# Side-chain substitutions in an antibody Fv against an SH3 domain-containing protein

The starting design is an antibody Fv that sits on the loops and neighboring strands of an SH3 domain-containing protein from Arenimonas. All structures and binding changes described here come from computer prediction, with nothing measured at the bench.

Target, possibly one domain of the full protein: MSTLKAINATVTGSQEGPDAIPLTLKPGDVVHVRHPHPDRPGYVWAEDGQLSAGWMPMDLVDTNAGQPQARAEYCSAELTVSPGDTVRLIWEDPAHGACWCEDRHSERGWIRNEHLRFEVPKD

Starting design: VH: EVQLVQSGAEVKKPGSSVKVSCKASGGTFSVNPLSWVRQAPGQGLEWMGVIDPSKDYTNYAQKFQGRVTITADESTSTAYMELSSLRSEDTAVYYCARLGDNTHAFAYWGQGTLVTVSS VL: NFMLTQPHSVSESPGKTVTISCTRSSGDIGDINIQWYQQRPGSAPTTVIYEDNKRPSGVPDRFSGSIDSSSNSASLTISGLKTEDEADYYCQSFDYPTRVFVFGGGTKLTVL

Predicted structure:
């Protein structure tokens, strides 16, 4: 698990989080897999069968059990951002091309790497 | 095995409020979301709102927004529905209903509470 | 969000098969899970079908559920109809964007 020192990044593209209560999953939690993401290979729409849903990497879904379930802790929250916003990077997930970030309102969520420009700190 | 037991029938005047309780009993406390659903005489089921205490979340049908408040007290395993500014068309049986595990099915229903609004 | 529309009433003779429809007004029926409830007079509803076609324990296998994408509808089918099946039947679902539960208007089943 890779941990960055907190650094700022500039948002270079818009994204909007899905209109759903984000998933908050622990290993073994049941998920219902619906359909692949139209534009993000390896992501599926997942539902907890209650009130929460979100986009989830398929490789975090264990399909060997009779009912699909989460392999690991996962939160599906995505930040809604616009170009020019500054966010704080908490850690990056290179396997899935996204960073877990915090906005100026202390809300946390994923931002896709193609929507970020990383700022290099000066000594 | 889980039973939802609701408070008794009430007779109310127009303009007043009513608060109906729904207590879970008969074993393990469930944190699954709980809804309130009403049924006017001779009419269908009408969803009013949901509470998910585990996520500190409530949501209401637009028709009831501003008049209904759903709360829960986890220490007593009791949910409440309060409906204000009562009118005669609010006369109905009010049910609480809790979701089963990992489903949108209401697996557990209270016995219903008749609320009569008359002048 | 969307509405679920059911016929107001259906009737059929004992031993026959009846089908109750539940049509989604907007959006695809395949994007939601449909539940079916039976309600006898004076009683709370009970689940007879959940997640489109699954039966809770204790529900006879003559109750079945199905989805038809071409008509954008779900159906509850009761075969071998018995007089005790006379009840009101409701379909229900959940809308993730608005986070509301939706009931159909209900169908009165009469067994003649």
């Amino acid at each position: 698990m890779s941990t960055l020192k907190a650094i700022n990044a500039t948002v270079t593209g818009s994204q909007e989080g899905p209109d759903a209560i984000p998933l908050t999953l622990k290993p073994g939690d049941v998920v219902h897999v619906r359909h692949p993401h139209p534009d993000r290979p390896g992501y599926v729409w997942a539902e907890d069968g209650q009130l929460s849903a979100g986009w989830m990497p398929m490789d975090l879904v264990d399909t060997n059990a009779g009912q699909p379930q989460a392999r690991a802790e996962y939160c599906s929250a995505e930040l809604t951002v616009s170009p020019g916003d500054t966010v704080r990077l908490i850690w990056e997930d290179p396997a899935h091309g996204a960073c877990w970030c915090e906005d100026r309102h202390s809300e946390r969520g994923w931002i896709r790497n193609e929507h970020l420009r990383f700022e290099v700190p000066k000594d | 095995e889980v039973q939802l037991v609701q408070s008794g029938a009430e007779v109310k005047k127009p303009g007043s409020s009513v608060k109906v309780s729904c207590k879970a009993s008969g074993g393990t406390f469930s944190v699954n979301p709980l809804s309130w659903v009403r049924q006017a005489p001779g009419q269908g089921l009408e969803w009013m709102g949901v509470i998910d205490p585990s996520k500190d979340y409530t949501n209401y049908a637009q028709k009831f927004q501003g008049r209904v408040t759903i709360t829960a007290d986890e220490s007593t395993s009791t949910a409440y529905m309060e409906l204000s500014s009562l009118r005669s068309e609010d006369t109905a049986v009010y049910y609480c209903a809790r979701l089963g595990d990992n489903t949108h099915a209401f697996a557990y229903w209270g016995q219903g509470t008749l609320v009569t609004v008359s002048s | 969000n969307f509405m679920l529309t059911q016929p107001h009433s259906v009737s059929e003779s004992p031993g026959k098969t009846v089908t109750i429809s539940c049509t989604r007004s907007s959006g695809d029926i395949g994007d939601i899970n449909i539940q079916w409830y039976q309600q006898r007079p004076g009683s709370a509803p009970t689940t007879v079908i959940y997640e489109d076609n699954k039966r809770p324990s204790g529900v006879p296998d003559r109750f079945s559920g199905s989805i038809d994408s071409s008509s954008n509808s779900a159906s509850l089918t009761i075969s071998g109809l018995k007089t005790e099946d006379e009840a009101d039947y409701y379909c229900q679902s959940f809308d993730y964007p608005t986070r509301v539960f939706v009931f159909g208007g209900g169908t009165k089943l009469t067994v003649l």

Residues are numbered sequentially along each chain. The Fv surrounds the target loop running from D48 to S52. Target L51 lies against heavy-chain P33, V50 and Y57 and light-chain F94, Y96 and F101, while CDR-H3 hydrogen-bonds to the loop. Salt bridges join heavy-chain K55 to target D48 and light-chain R99 to target D19.

Each mutant is made from, and compared with, the best design so far, called the incumbent.

## 1. Heavy-chain L99N and light-chain N33Y

Heavy-chain L99N with light-chain N33Y is predicted to be very helpful. In CDR-L1, asparagine offers a hydrogen bond to target R34, whereas tyrosine lies against both H32 and R34 and hydrogen-bonds to H32. An aromatic ring plausibly suits their flat side-chain groups. In CDR-H3, the new asparagine gives up most of leucine's contact with target Q50, which gains a hydrogen bond from heavy-chain N32. The two contributions cannot be separated, and both mutations enter the incumbent.

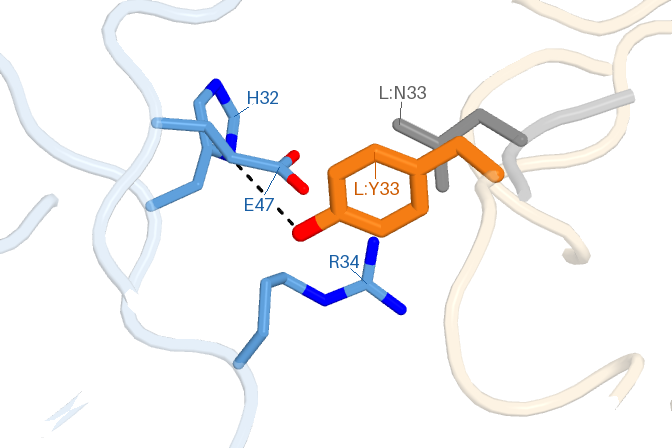
Light-chain N33Y is shown with the old side chain in gray, the new one in orange, and target H32, R34 and E47 in blue. In every panel, a dashed line is a polar contact in that particular model; the description keeps to bonds found in a majority of the models.

## 2. Heavy-chain D52I and Y57I

The prediction for heavy-chain D52I and Y57I, both in CDR-H2, is that they are very harmful. In the incumbent, D52 only grazes target L51, while Y57 covers I21 and L51. Isoleucine may lack the ring's reach, but the mutant cannot be placed reliably, so its contacts are unknown.

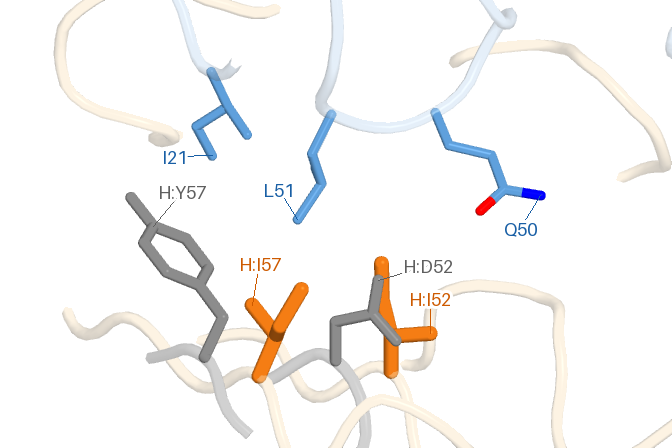
Heavy-chain Y57I and D52I appear beside target I21, Q50 and L51.

## 3. Heavy-chain P33Y and light-chain Y96I

Combining heavy-chain P33Y with light-chain Y96I is also expected to do severe harm. The CDR-H1 proline rests on target Q50 and L51, and the CDR-L3 tyrosine on E47, L51, S52 and A53. No dependable complex emerges. One possibility is that tyrosine crowds the space that compact proline fills.

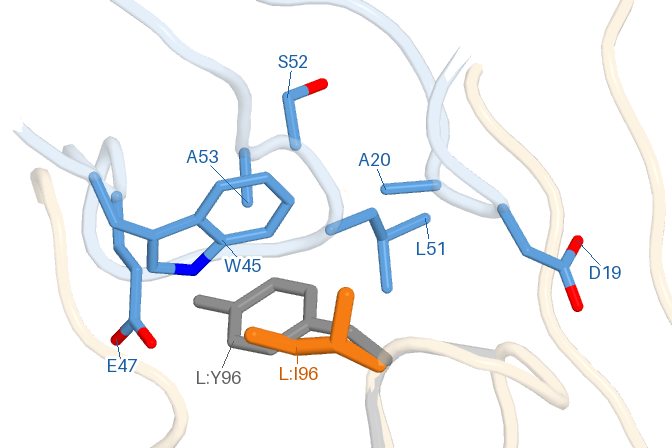
Light-chain Y96I is drawn with target D19, A20, W45, E47, L51, S52 and A53.

## 4. Heavy-chain Y57F and light-chain Y96F

Removing two hydroxyls through heavy-chain Y57F and light-chain Y96F is predicted to be helpful. F57 still covers target I21 and L51. F96 loses the hydrogen bond to target E47 but retains its packing and adds A20. A hydroxyl must shed water to enter an interface, and one or both of these may not repay that cost. Both mutations are carried forward.

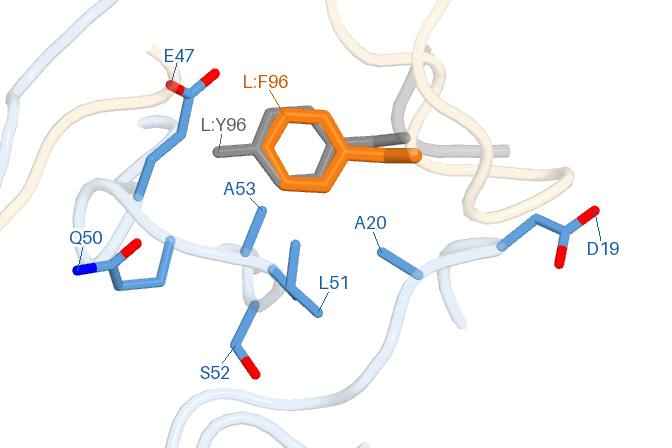
Light-chain Y96F is shown among target D19, A20, E47, Q50, L51, S52 and A53.

## 5. Heavy-chain T103I and light-chain R99G

Heavy-chain T103I plus light-chain R99G is computed to be harmful. The backbone hydrogen bond from T103 to target G49 disappears, as do bonds from heavy-chain N99, N102 and H104 to the same loop, suggesting that CDR-H3 sits less well. In CDR-L3, glycine also forfeits arginine's contact with target I21.

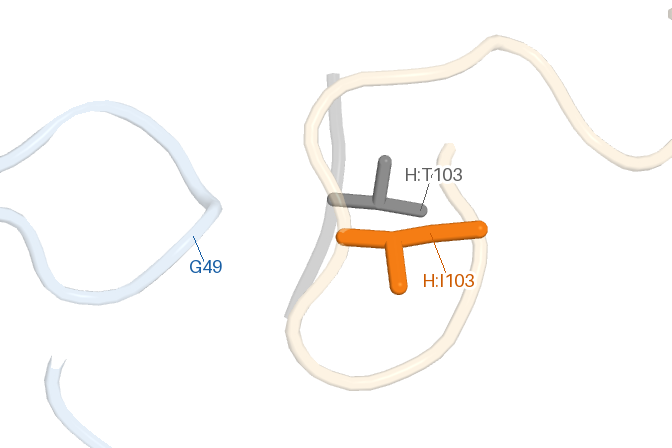
Heavy-chain T103I appears next to target G49.

## 6. Heavy-chain F57M and N99H

Harm is likewise predicted for heavy-chain F57M with N99H. Methionine keeps target L51 but no longer reaches I21. In the incumbent, heavy-chain N99 and N32 both hydrogen-bond to target Q50, and the mutant lacks both bonds. Either the missing phenyl ring or the bulkier histidine could be responsible.

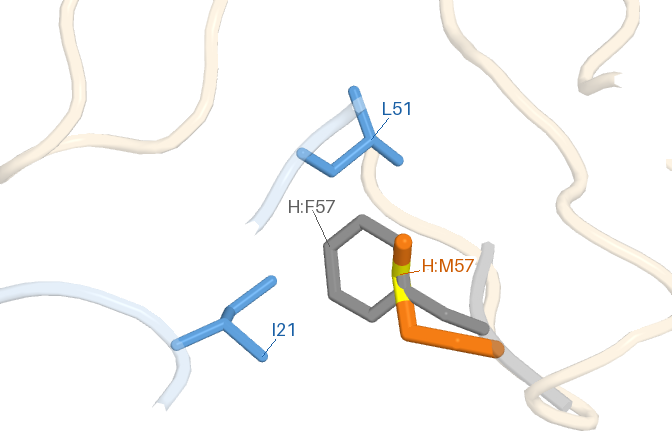
Heavy-chain F57M is drawn with target I21 and L51.

## 7. Light-chain F96Y and P97S

Light-chain F96Y and P97S are together predicted to be harmful. The restored hydroxyl bonds to target E47 again, but the ring loses A20. Serine preserves proline's contact with target D19, although it may leave CDR-L3 more flexible. Regaining a hydrogen bond therefore does not guarantee a better design.

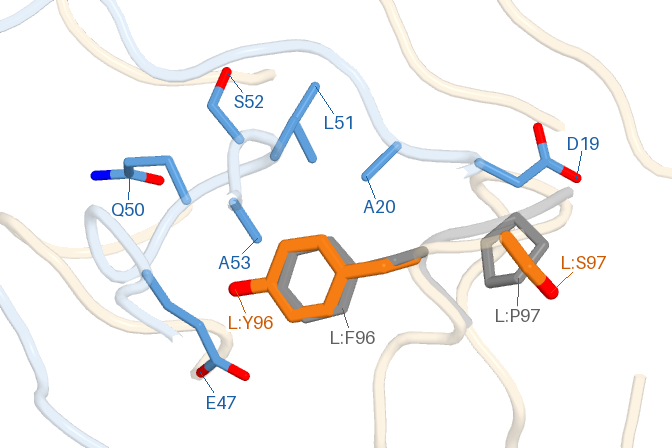
Light-chain F96Y and P97S are shown with target D19, A20, E47, Q50, L51, S52 and A53.

## 8. Light-chain F94Y

Light-chain F94Y is predicted to be harmless but brings no advantage. This CDR-L3 ring stays against target L51 and adds a hydrogen bond to its backbone, while heavy-chain N99 loses its bond to target Q50. The changes may offset each other, and the incumbent stands.

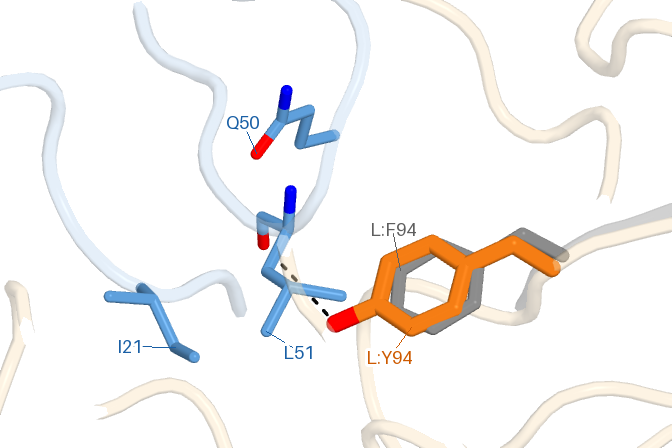
Light-chain F94Y appears beside target I21, Q50 and L51.

## 9. Light-chain G30W and F96I

The pair light-chain G30W and F96I is modelled as neutral and is not kept. Position 30, in CDR-L1, bonds to target R34 through its backbone, which tryptophan can also do. Isoleucine retains target A20, E47 and A53 while releasing L51 and S52, so a ring at light-chain 96 seems dispensable, at least in this pairing.

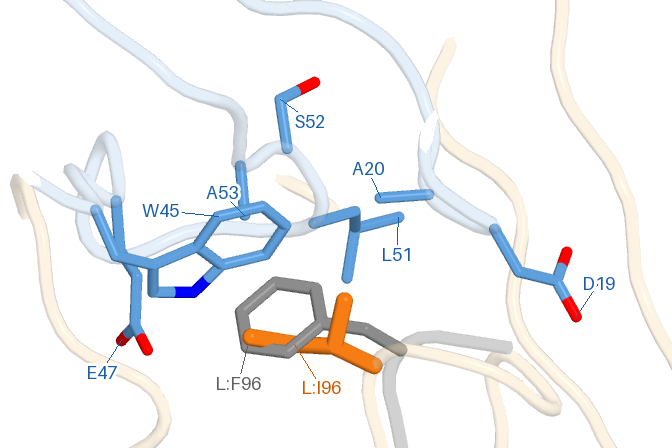
Light-chain F96I is drawn among target D19, A20, W45, E47, L51, S52 and A53.

## 10. Heavy-chain K55N and light-chain F96H

Little change is expected from heavy-chain K55N with light-chain F96H, and the incumbent remains. Asparagine abandons the salt bridge to target D48. Histidine holds target L51, S52 and A53 but loses A20 and E47. The salt bridge may contribute little, as often happens when water competes for the charges.

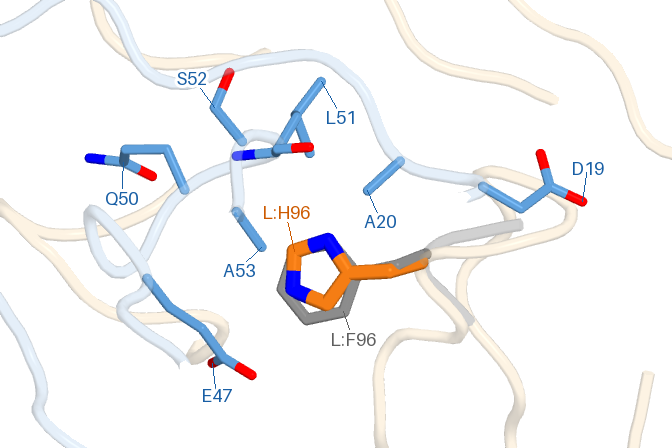
Light-chain F96H is shown with target D19, A20, E47, Q50, L51, S52 and A53.

## 11. Heavy-chain P33N and N99E

Heavy-chain P33N and N99E are predicted to be very harmful in combination. Both original residues meet target Q50, and proline also touches L51. The mutant has no trustworthy placement, but losing proline's nonpolar surface or adding a charge beside Q50 could each be costly.

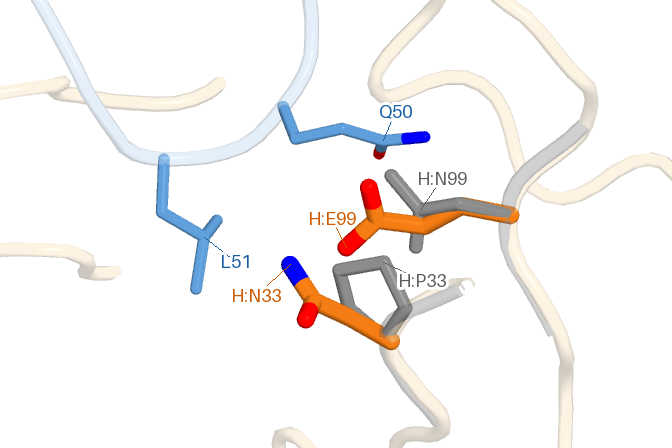
Heavy-chain P33N and N99E are laid onto the incumbent's pose beside target Q50 and L51.

## 12. Heavy-chain D52I

On its own, heavy-chain D52I is predicted to be harmless, without displacing the incumbent. Isoleucine contacts target L51 as aspartate does. Heavy-chain N32, N99 and G100 lose hydrogen bonds to target Q50, perhaps balanced by new contacts from heavy-chain H104 to G49 and L51. This points toward Y57I as the problem in mutant 2, although the background differs.

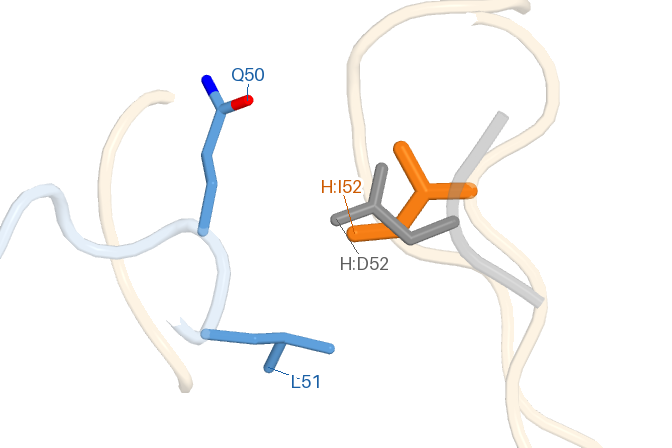
Heavy-chain D52I appears with target Q50 and L51.

## 13. Heavy-chain N99H and light-chain G30D

Substantial harm is predicted when heavy-chain N99H accompanies light-chain G30D. As in mutant 6, target Q50 loses its bonds to heavy-chain positions 99 and 32, suggesting that histidine fits poorly. Heavy-chain H104 also loses its backbone bond to target G49. Aspartate keeps the backbone bond to target R34, so its contacts reveal no fault, though it may still contribute.

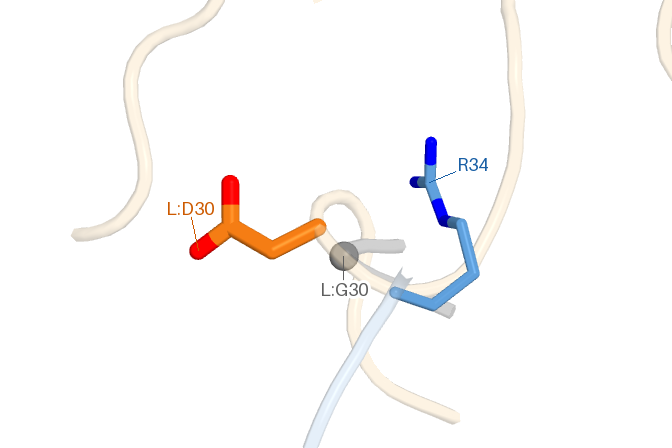
Light-chain G30D is drawn next to target R34.

## 14. Light-chain E51I and F94V

The mutant carrying light-chain E51I and F94V is computed to be strongly harmed. E51, in CDR-L2, merely brushes target H32, whereas F94 helps enclose target L51. Valine might leave a gap that phenylalanine and tyrosine both fill, but the complex is too uncertain to confirm this.

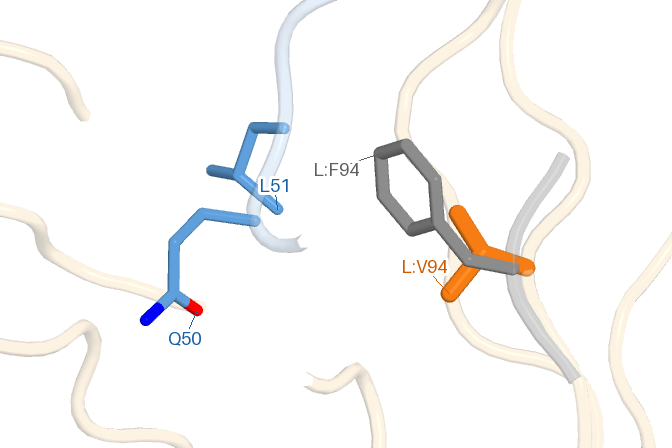
Light-chain F94V is overlaid on the incumbent's pose with target Q50 and L51.

## 15. Heavy-chain H104P

The single mutation heavy-chain H104P is predicted to be helpful. Histidine lies against target Q50 and hydrogen-bonds to the backbone of G49 and Q50, while proline simply rests on G49. Bonds from heavy-chain N99 to target Q50 and from heavy-chain N102 to target D48 also vanish. The contacts do not explain the gain, though proline may stiffen CDR-H3 in a suitable shape. This mutant becomes the incumbent.

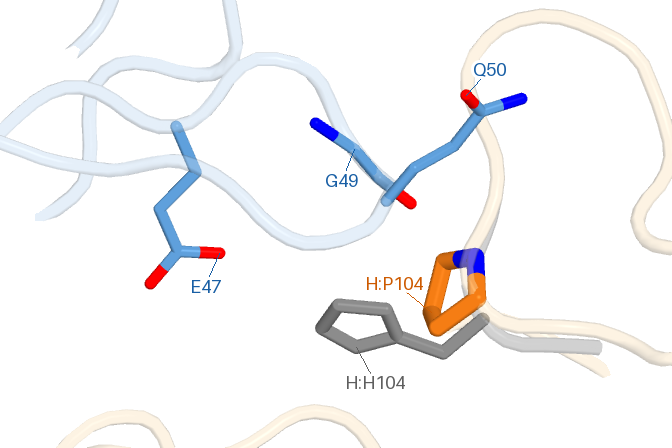
Heavy-chain H104P is shown beside target E47, G49 and Q50.

## 16. Light-chain E51D and R99M

Light-chain E51D with R99M is expected to be very harmful. Position 51 remains in marginal contact with target H32. In this incumbent, arginine pairs with target D19, hydrogen-bonds to the A20 backbone and lies along A20 and I21. Methionine keeps only I21, making the loss of arginine's charged tip the likelier cause.

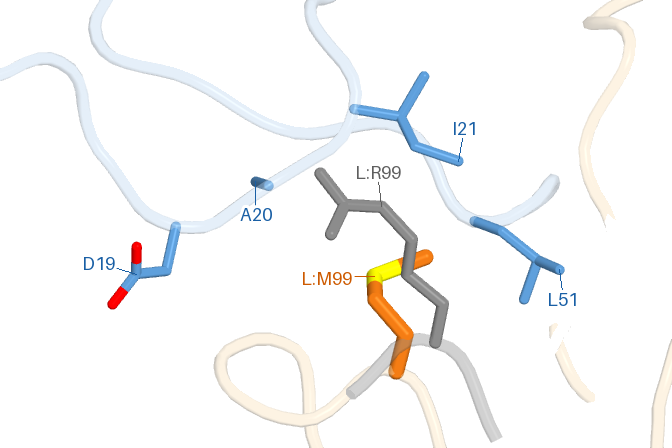
Light-chain R99M appears with target D19, A20, I21 and L51.

## 17. Heavy-chain D52Y and light-chain G30E

Together, heavy-chain D52Y and light-chain G30E are predicted to be highly harmful. The original residues contact target L51 and R34 respectively, and no reliable arrangement is found for the mutant. Tyrosine may be too large where isoleucine fits, or an acid at light-chain 30 may be unfavorable, which would also agree with mutant 13.

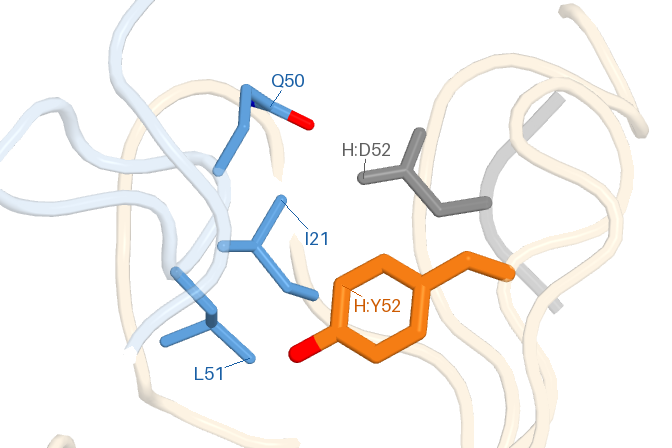
Heavy-chain D52Y is drawn with target I21, Q50 and L51.

## The resulting design and the target's preferences

Mutant 15 is the best design overall, with predicted binding far better than the start and a confidently modelled interface. It carries heavy-chain Y57F, L99N and H104P and light-chain N33Y and Y96F.

Final design: VH: EVQLVQSGAEVKKPGSSVKVSCKASGGTFSVNPLSWVRQAPGQGLEWMGVIDPSKDFTNYAQKFQGRVTITADESTSTAYMELSSLRSEDTAVYYCARNGDNTPAFAYWGQGTLVTVSS VL: NFMLTQPHSVSESPGKTVTISCTRSSGDIGDIYIQWYQQRPGSAPTTVIYEDNKRPSGVPDRFSGSIDSSSNSASLTISGLKTEDEADYYCQSFDFPTRVFVFGGGTKLTVL

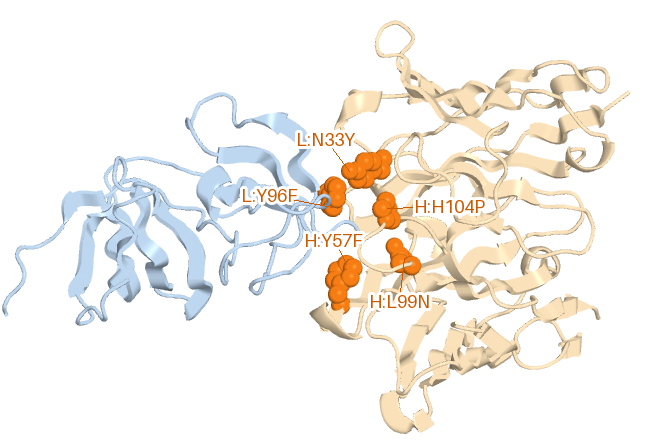
The whole final complex shows the target in pale blue, the binder in pale orange, and side chains that differ from the start as orange spheres.

The predictions favor a largely nonpolar enclosure for target L51, with compact proline at heavy-chain 33 and aromatic rings at heavy-chain 57 and light-chain 94. Light-chain 96 is more permissive: phenylalanine appears preferable to tyrosine, and isoleucine and histidine are tolerated in the pairs tried. Along target G49 and Q50, the favored heavy-chain residues are a small polar N99, T103 with its backbone bond, and a rigid P104. On the flanks, the predictions favor aromatic light-chain Y33 against target H32 and R34, and positive light-chain R99 facing D19. The salt bridge from heavy-chain K55 seems optional.

The disfavored designs replace heavy-chain P33 or T103, remove the ring at heavy-chain 57 or light-chain 94, or strip the charge from light-chain 99. Others place histidine or glutamate at heavy-chain 99, tyrosine at heavy-chain 52, or an acid at light-chain 30. Because these warnings all come from paired mutations, each marks a likely risk whose individual cost is unknown.